# Changing a minibinder against an Acinetobacter uracil-DNA glycosylase family protein

A tyrosine stands on one helix of the target site, beside a strand edge and a patch of hydrophobic side chains. The target is a uracil-DNA glycosylase family protein from Acinetobacter baumannii, possibly a single domain of it, and the binder is a 63-residue miniprotein. All structures and binding changes here are predictions of a computational model, not observations.

Target sequence: MRLLPGLIIDSVKADRYTDTSEPFLRASLVEHMRDCKQCNGCDLAGQVHPDIRLGKKMRFMVVSDCPTWEEEKKGKLLEGESAQYVKAAIKENELAVADGYYTTLVKAKKQDKFLTTGQINGCSPHLAKEIELLKPPVIVALGSQSIRYLLPDVKVSLAIS

Starting binder: MPRYRIVFVDEGFGVAVYSSDEDEEEVVYEVEYEDGEPPPVTPESRRRALRRAFAIVARILRR

In silico complex, binder last:
């Protein structure tokens, strides 16, 4: 099975978390955010790329297809009504919202019902970099396009308008 | 080759965990429709799916 092109993630984990306060890793993540904002890899270049929320440790990663309108407006992921459902589910299971790393398959809000192949191919290397740097022990995939990207062998029905 | 676990929520299809190792987690999958248009996602069904997803995450992290 292949979850990401050219990426192999070692399942051996020392502590079931990644220390995102480690200075070298944190500097790499800051550089990553800059690279995302300067990227010209698809026709969404120039749109707002919401900031990634960094805590001190990461125990899980959450990937959605792209930012929502509210996240674009506020410049931060995990904002708005949709985010409230995610936050509530985390808290109900006695997990901390701050222990999550929140990201997207495509770093800018889609302009149509679905992200295009060109947008996904142009932007998904940024997600692959995040996974390589952070080595998350578990990834939560939200949205059909992020699911298809991460789990190409799993059947996922897409809404067709 | 994949060595990590993915929990996913497909709108209306449910929650699943996928793993390539010998200790596969429980997979929860809901088929949204049989023949015809998929039923609409409601606030309650979304909340239920996300709660299940993060219950699985919590279980994985405590093993």
């Amino acid at each position: 099975m292949r979850l990401l092109p050219g990426l192999i993630i070692d399942s051996v984990k020392a502590d079931r978390y990644t220390d995102t306060s480690e200075p070298f890793l944190r500097a790499s993540l800051v550089e990553h955010m800059r690279d995302c904002k300067q990227c010209n890899g698809c026709d969404l270049a120039g749109q707002v790329h919401p900031d990634i929320r960094l805590g001190k440790k990461m125990r899980f990663m959450v990937v959605s297809d792209c930012p929502t309108w509210e996240e674009e407006k506020k410049g931060k992921l995990l904002e708005g009504e949709s985010a409230q459902y995610v936050k509530a589910a985390i808290k109900e299971n006695e997990l901390a919202v701050a222990d999550g790393y929140y990201t997207t398959l495509v770093k800018a809000k889609k302009q149509d019902k679905f992200l295009t192949t060109g947008q996904i191919n142009g932007c998904s290397p940024h997600l692959a970099k995040e996974i390589e740097l952070l080595k998350p022990p578990v990834i939560v995939a939200l949205g059909s396009q992020s699911i298809r990207y991460l789990l190409p062998d799993v059947k996922v029905s897409l809404a067709i308008s | 080759m994949p060595r990590y676990r993915i929990v996913f929520v497909d709108e209306g299809f449910g929650v699943a965990v996928y793993s390539s190792d010998e200790d596969e987690e429980e997979v929860v999958y809901e088929v949204e429709y049989e023949d015809g248009e998929p039923p609409p996602v409601t606030p309650e069904s979304r909340r239920r799916a996300l709660r299940r997803a993060f219950a699985i995450v919590a279980r994985i992290l405590r093993r």

That tyrosine is the target's Tyr85, and the binder's helix begins against it. Farther along the helix, binder Phe54 sits among target Phe60, Val62, Val86, Ala89, Ile90, Asn93, Leu95 and Val140. The binder's first strand pairs with the target's backbone at Ile139 and Ala141. Each design alters the current lead, initially the starting binder, and is compared with it.

## Design 1: Glu37→Arg

Glu37→Arg is predicted to be harmless. This binder loop position has no lasting contact with the target under either charge, which may explain the indifference. A salt bridge appears elsewhere, between binder Asp21 and target Arg16, without a net benefit. The starting binder stays the lead.

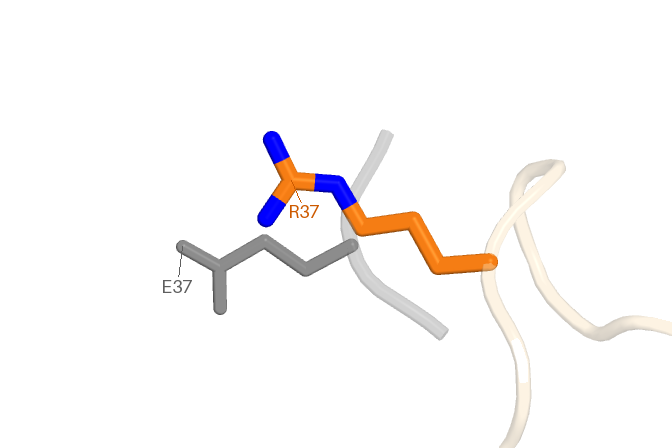
Glu37→Arg, with the old side chain gray and the new one orange; target residues, blue in these close-ups, are too distant to appear. Throughout, dashed lines are the polar contacts of just the one model drawn; the text counts only contacts that most of the models share.

## Design 2: Arg5→His/Arg46→Leu

With Arg5→His/Arg46→Leu, predicted affinity is about the same. On the binder's first strand, histidine keeps the backbone hydrogen bond to target Ile139 and adds contact with target Val138. In the helix, leucine gives up the arginine's contact with target Tyr85, and the binder moves a little. Gain and loss may cancel, or both may be minor. Neither change is kept.

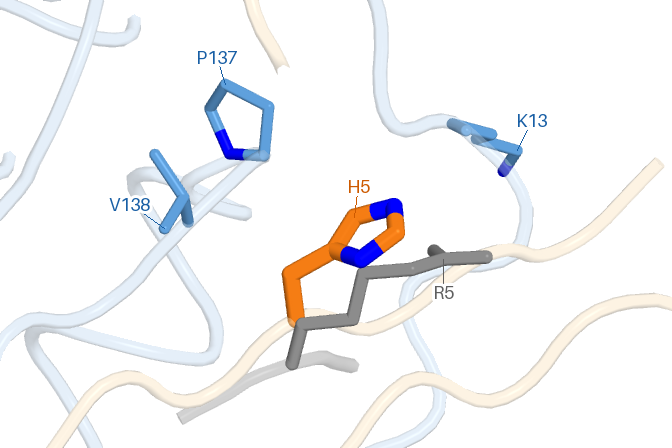
Arg5→His near target Lys13, Pro137 and Val138.

## Design 3: Ser19→Asp/Glu25→Ile

Ser19→Asp/Glu25→Ile gives a better predicted binder. Position 19, on the binder's second strand, stays clear of the target. On the third strand, where glutamate made no regular contact, isoleucine rests against target Val156 as the binder resettles. A new hydrophobic contact is a plausible source of the gain, although the two changes are not tested apart. Both enter the current lead.

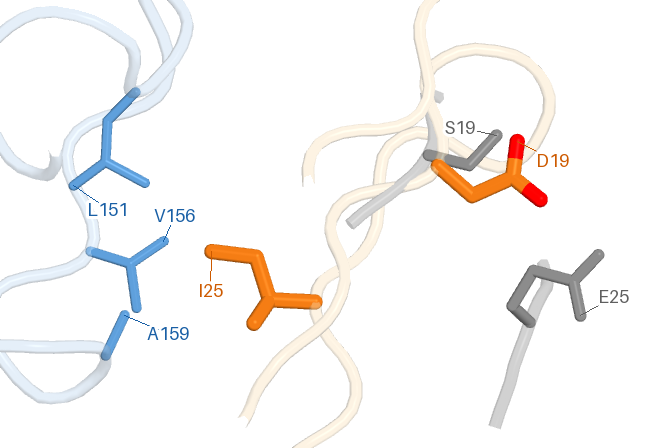
Ser19→Asp/Glu25→Ile with target Leu151, Val156 and Ala159.

## Design 4: Val9→Ser

Val9→Ser is computed to be neutral. Valine, on the binder's first strand, hydrogen-bonds to the backbone of target Ala141 and leans on target Leu142. Serine holds neither contact in the adjusted complex, suggesting that this end of the strand contributes little. The lead retains valine.

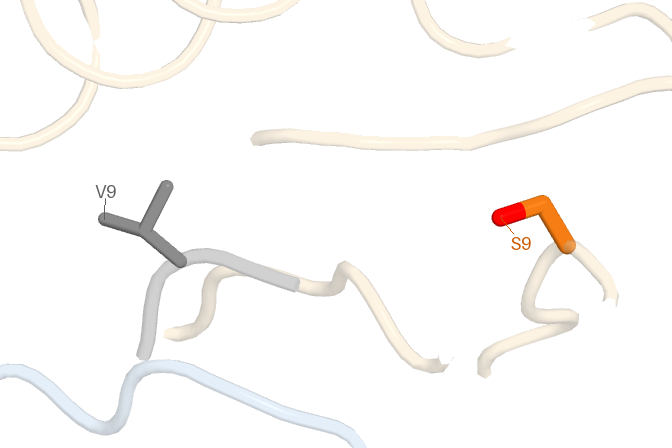
Val9→Ser, with no target residue near enough to draw.

## Design 5: Leu50→Met

The modelled interface deteriorates with Leu50→Met. The binder's helical leucine lies against target Tyr85 and Val86. Methionine keeps Val86 and reaches target Ala89 and Leu142, but leaves the tyrosine as the binder shifts. Branched leucine may fit here better than a longer, more flexible chain, and it stays in the lead.

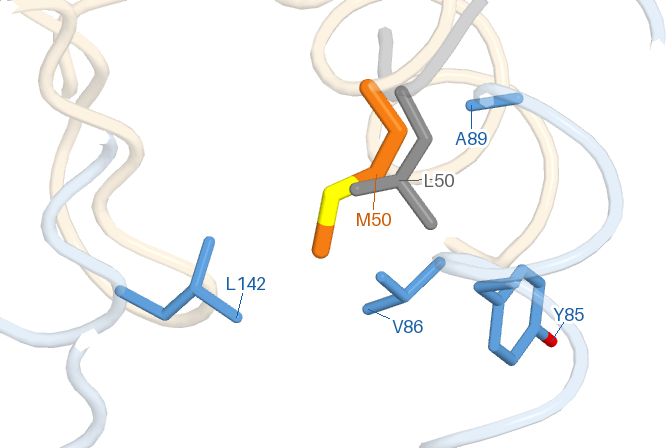
Leu50→Met among target Tyr85, Val86, Ala89 and Leu142.

## Design 6: Val57→Tyr/Arg62→Met

Val57→Tyr/Arg62→Met is predicted to be very harmful, and the model can no longer place the binder reliably. In the lead's helix, Val57 nestles against target Phe60, Leu95 and Val138, whereas Arg62 only grazes target Val12, Lys13 and Asp15. Crowding by the tyrosine ring is the likelier cause, but a paired change cannot establish that. Both are dropped.

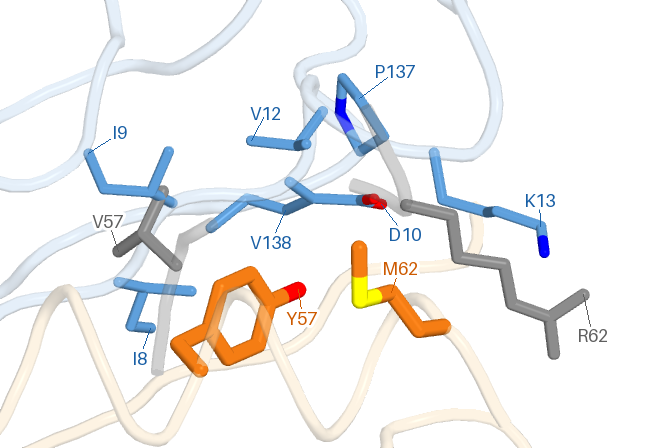
Val57→Tyr/Arg62→Met with target residues including Ile9, Val12, Lys13 and Val138.

## Design 7: Asp23→Leu

Asp23→Leu is computed to be unfavorable. The aspartate, on the binder's third strand, just brushes target Val154. Leucine finds no stable partner, and the binder shifts. So faint a contact does not explain the loss, though exposing a hydrophobic group to water might contribute. Aspartate stays.

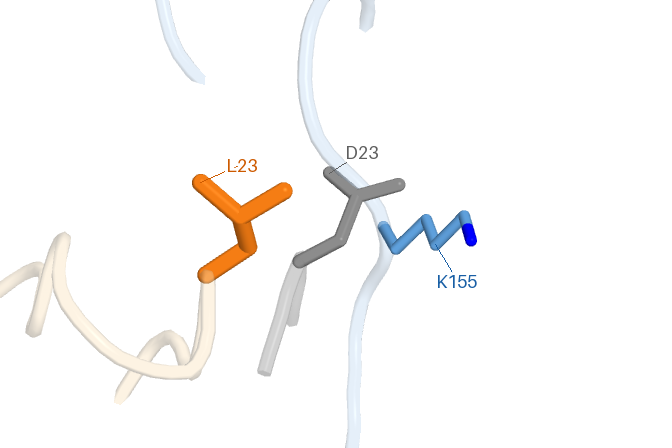
Asp23→Leu near target Lys155.

## Design 8: Phe8→Arg/Val9→Ser

Phe8→Arg/Val9→Ser leaves predicted affinity essentially unchanged. The binder's first strand gives up the contacts of Phe8 with target Ile147 and Leu151, and those of Val9 with target Ala141 and Leu142. In the rearranged complex, arginine lies against target Phe114, which serine skims, and binder Asp10 meets target Lys113. These contacts may offset the losses, even with the positive charge of target Arg148 close to the new arginine. The lead is unchanged.

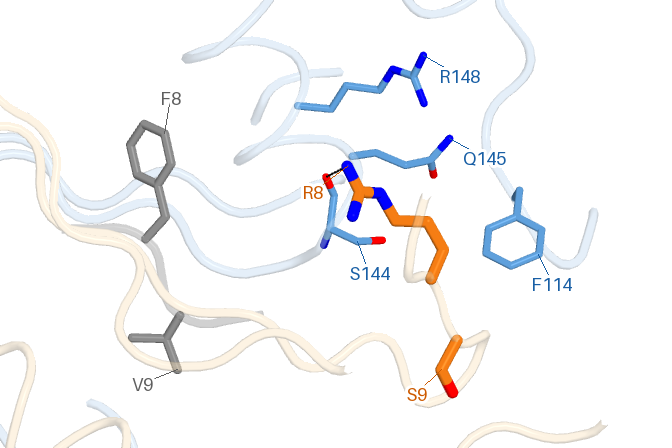
Phe8→Arg/Val9→Ser with target Phe114, Ser144, Gln145 and Arg148.

## Design 9: Asp23→Val/Phe54→Lys

Asp23→Val/Phe54→Lys makes a far poorer predicted binder, with no dependable binding position. The binder's Phe54 ring fills the largely hydrophobic pocket between the target's helix and strands, where a lysine charge would be costly to bury. That probably matters more than the light touch of binder Asp23 on target Val154, but leucine at 23 was already unfavorable, so valine may share the blame. Neither is adopted.

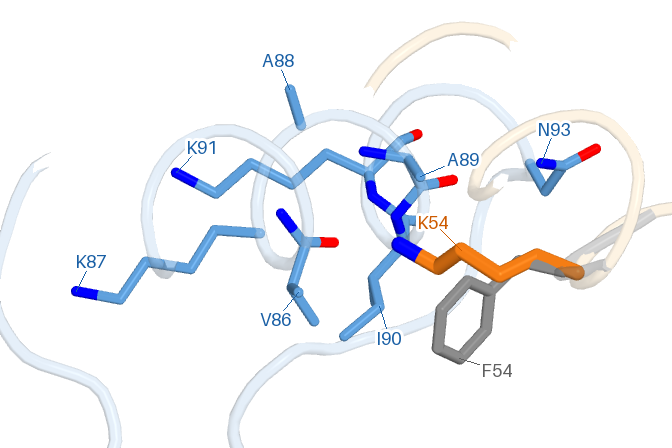
Phe54→Lys laid onto the earlier design's pose, near target Val86, Ala89, Ile90 and Asn93.

## Design 10: Val41→Pro/Leu61→Tyr

The modelled interface improves with Val41→Pro/Leu61→Tyr. Binder loop position 41 remains away from the target. At the end of the helix, leucine touched target Arg59, Pro137 and Val138. Tyrosine instead lies against target Arg16 and Arg59 and hydrogen-bonds to their backbones, a suitable role for a ring with a polar tip.

As the binder adjusts, its Tyr4 and Arg5 engage target Pro137, while its Val57 loses target Val138. Tyrosine offers the more visible explanation, though proline could help by stiffening the loop. Both changes are carried forward.

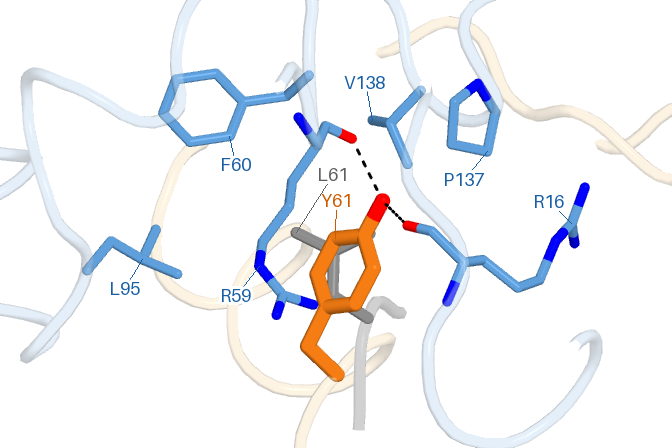
Leu61→Tyr with target residues including Arg16, Arg59, Pro137 and Val138.

## Design 11: Phe8→Glu

Predicted affinity is much lower with Phe8→Glu. The ring on the binder's first strand covers target Ile147, Leu150 and Leu151. Glutamate holds none of them, and the binder docks differently. Arginine was tolerated here in an earlier lead, alongside Val9→Ser, but found another partner. Glutamate seems to forfeit the hydrophobic patch with nothing in return, and is discarded.

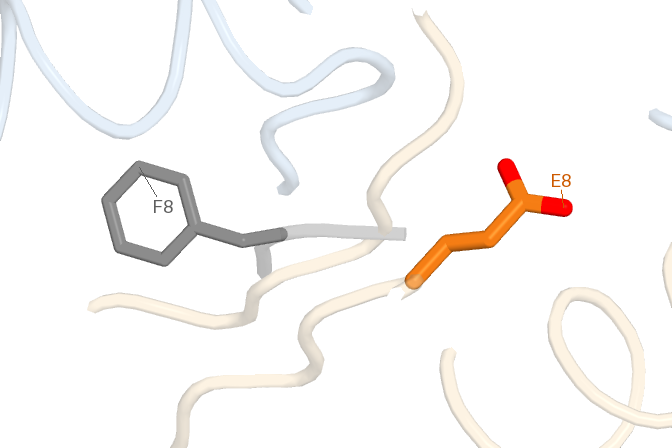
Phe8→Glu, with no target residue within drawing distance.

## Design 12: Gly14→Asn

Gly14→Asn is predicted to be helpful. Neither residue at this position on the binder's second strand maintains contact with the target, so the effect is presumably indirect. With a shift of the binder, its Met1 gains target Ile131 and Lys135, and its Ile6 gains target Leu150. Meanwhile binder Val9 lets go of target Ala141 and Leu142, and binder Pro43 leaves target Tyr85. The contacts do not show why this trade pays. Asparagine joins the current lead.

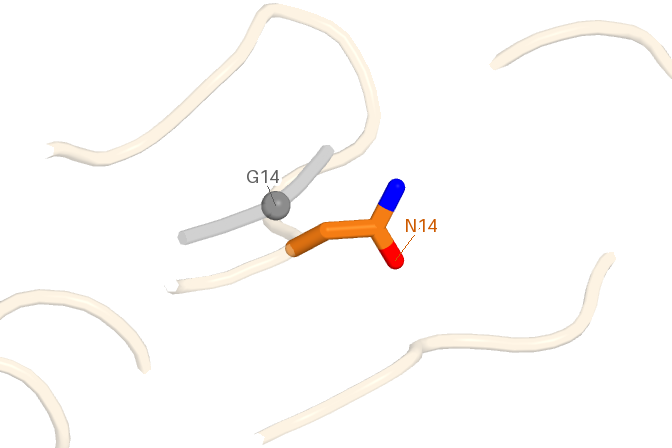
Gly14→Asn, with no target residue close enough to show.

## Design 13: Ile60→Met

Ile60→Met is predicted to be harmless. Both side chains reach from the binder's helix to target Val138, so this spot appears to accept either hydrophobic shape. An added contact between binder Glu26 and target Gly6 brings no evident advantage, and isoleucine remains.

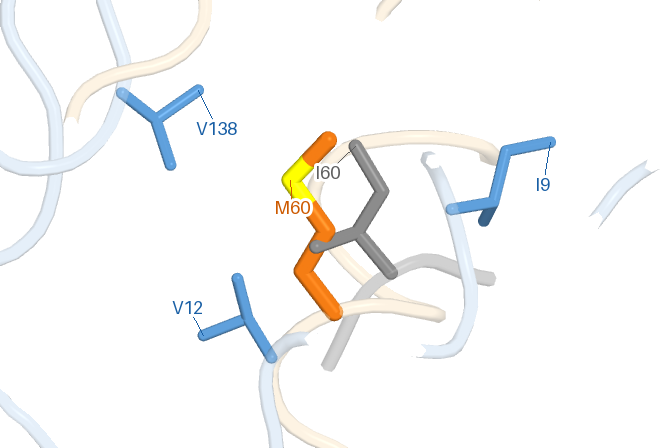
Ile60→Met near target Ile9, Val12 and Val138.

## Design 14: Met1→Trp/Arg47→Phe

The modelled interface holds level with Met1→Trp/Arg47→Phe. At the binder's N-terminus, tryptophan keeps target Ile131 and Lys135 but loses Pro136. In the helix, phenylalanine stays on target Tyr85 and trades a salt bridge with target Glu92 for contact with Ala88 and Ala89.

Elsewhere, binder Arg51 gains target Ala89 and Glu92, and binder Arg62 pairs with target Glu94. Binder Arg46 loses its hydrogen bond to target Ser82, and binder Tyr61 leaves target Arg16. The exchanges seem to balance, and neither change is kept.

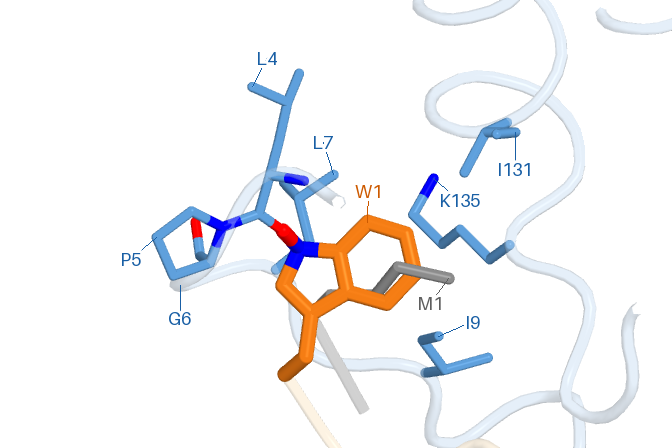
Met1→Trp with target residues including Leu7, Ile9, Ile131 and Lys135.

## Design 15: Ile25→Tyr/Val57→Trp

Ile25→Tyr/Val57→Trp is computed to be strongly unfavorable. Binder position 25 moves from target Lys155, its partner in the current lead, to Val154. Tryptophan at 57 keeps valine's neighbors, target Phe60, Leu95 and Val138, and extends to target Arg59.

The displaced binder picks up contacts elsewhere, but its Met1, Ile6 and Arg46 lose target Ile131, Leu150 and Ser82, respectively. As with tyrosine at 57, a large ring may push the helix out of place, though neither ring is tested alone. The lead stands.

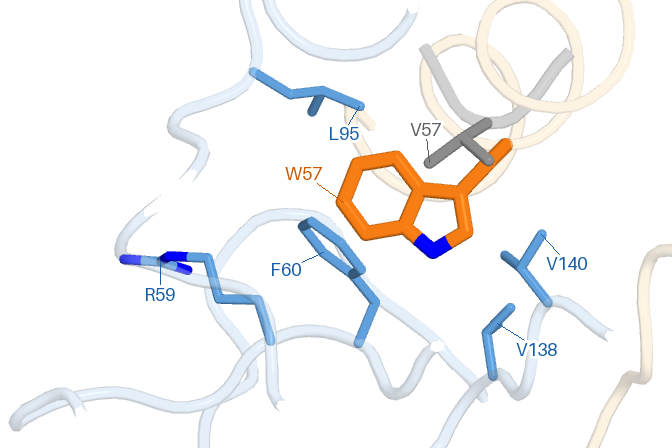
Val57→Trp among target Arg59, Phe60, Leu95, Val138 and Val140.

## Design 16: Met1→Tyr/Tyr4→Ser

Met1→Tyr/Tyr4→Ser yields a poorer predicted binder. In the binder's N-terminal loop, tyrosine at 1 retains only target Ile131, losing Lys135 and Pro136. Serine at 4 replaces a ring resting on target Pro137 with glancing contacts. Binder Arg46 and Phe54 also lose target Ser82 and Asn93, respectively. Thinner packing around the target's loop may explain the decline, despite new contacts near the target's N-terminus. Both changes are set aside.

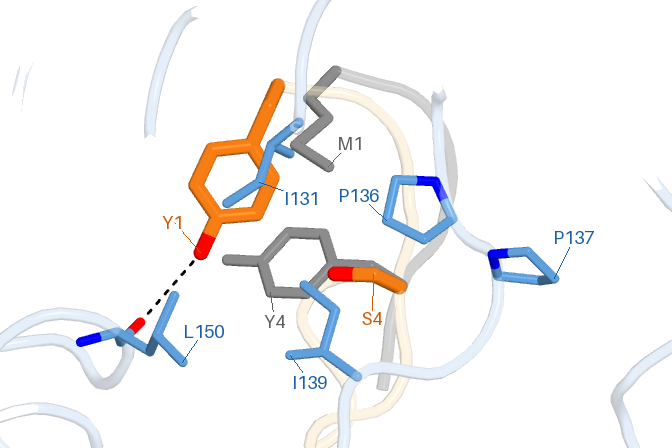
Met1→Tyr/Tyr4→Ser with target Ile131, Pro136, Pro137, Ile139 and Leu150.

## Design 17: Arg3→Leu/Arg5→Gly

Predicted affinity is lower with Arg3→Leu/Arg5→Gly. Binder loop position 3 only skims target Pro137 with either residue. Glycine at 5 keeps the backbone hydrogen bond to target Ile139 but loses the one to Pro137. The binder moves, and its Met1 and Ile6 part from target Ile131 and Leu151, respectively. Since histidine was tolerated at 5, glycine's flexibility may be loosening the strand, although the pair is not separated. Neither is kept.

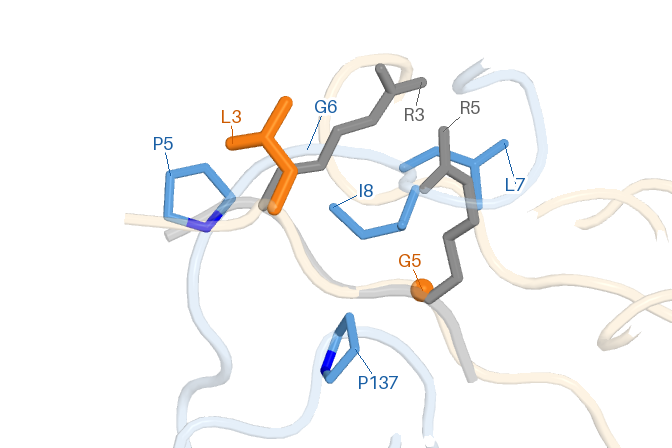
Arg3→Leu/Arg5→Gly near target Pro5, Gly6, Leu7, Ile8 and Pro137.

## What this target wants

The best design is Design 12, carrying Gly14→Asn/Ser19→Asp/Glu25→Ile/Val41→Pro/Leu61→Tyr. It is a far better predicted binder than the start, with a confidently modelled interface.

Final binder: MPRYRIVFVDEGFNVAVYDSDEDEIEVVYEVEYEDGEPPPPTPESRRRALRRAFAIVARIYRR

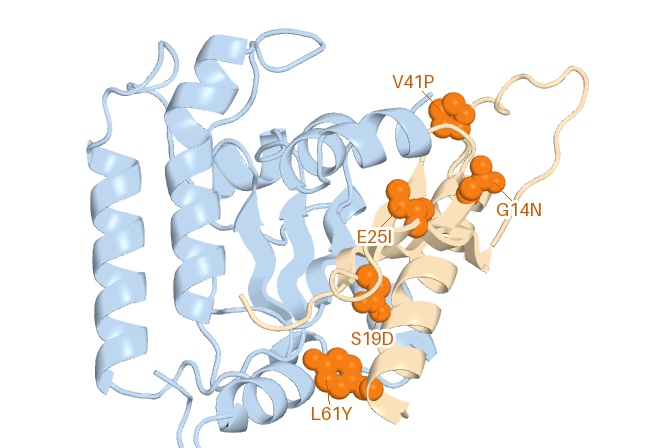
The final complex, with the target pale blue, the binder pale orange and side chains that differ from the start as orange spheres.

The predictions favor a binder helix with a large hydrophobic ring at 54 for the pocket around target Phe60, Val86 and Ile90, flanked by leucine at 50 and compact valine at 57. Position 60 accepts isoleucine or methionine. Tyrosine at 61 suits target Arg16 and Arg59, while binder Arg47 meets target Tyr85 and Glu92 but appears replaceable.

They also favor a first strand whose positions 5 and 7 pair with the backbone of target Pro137, Ile139 and Ala141. Hydrophobic binder Ile6 and Phe8 cover the patch around target Leu151, Met1 and Tyr4 rest on the target's Lys135 to Pro137 loop, and Asp23 and Ile25 meet target Lys155. Asparagine at 14 helps in the model without direct contact.

On single-change evidence, the predictions argue against glutamate at binder position 8, leucine at 23 and methionine at 50. From paired changes, and so less certainly, they argue against lysine at 54, large rings at 57, serine at 4 and glycine at 5.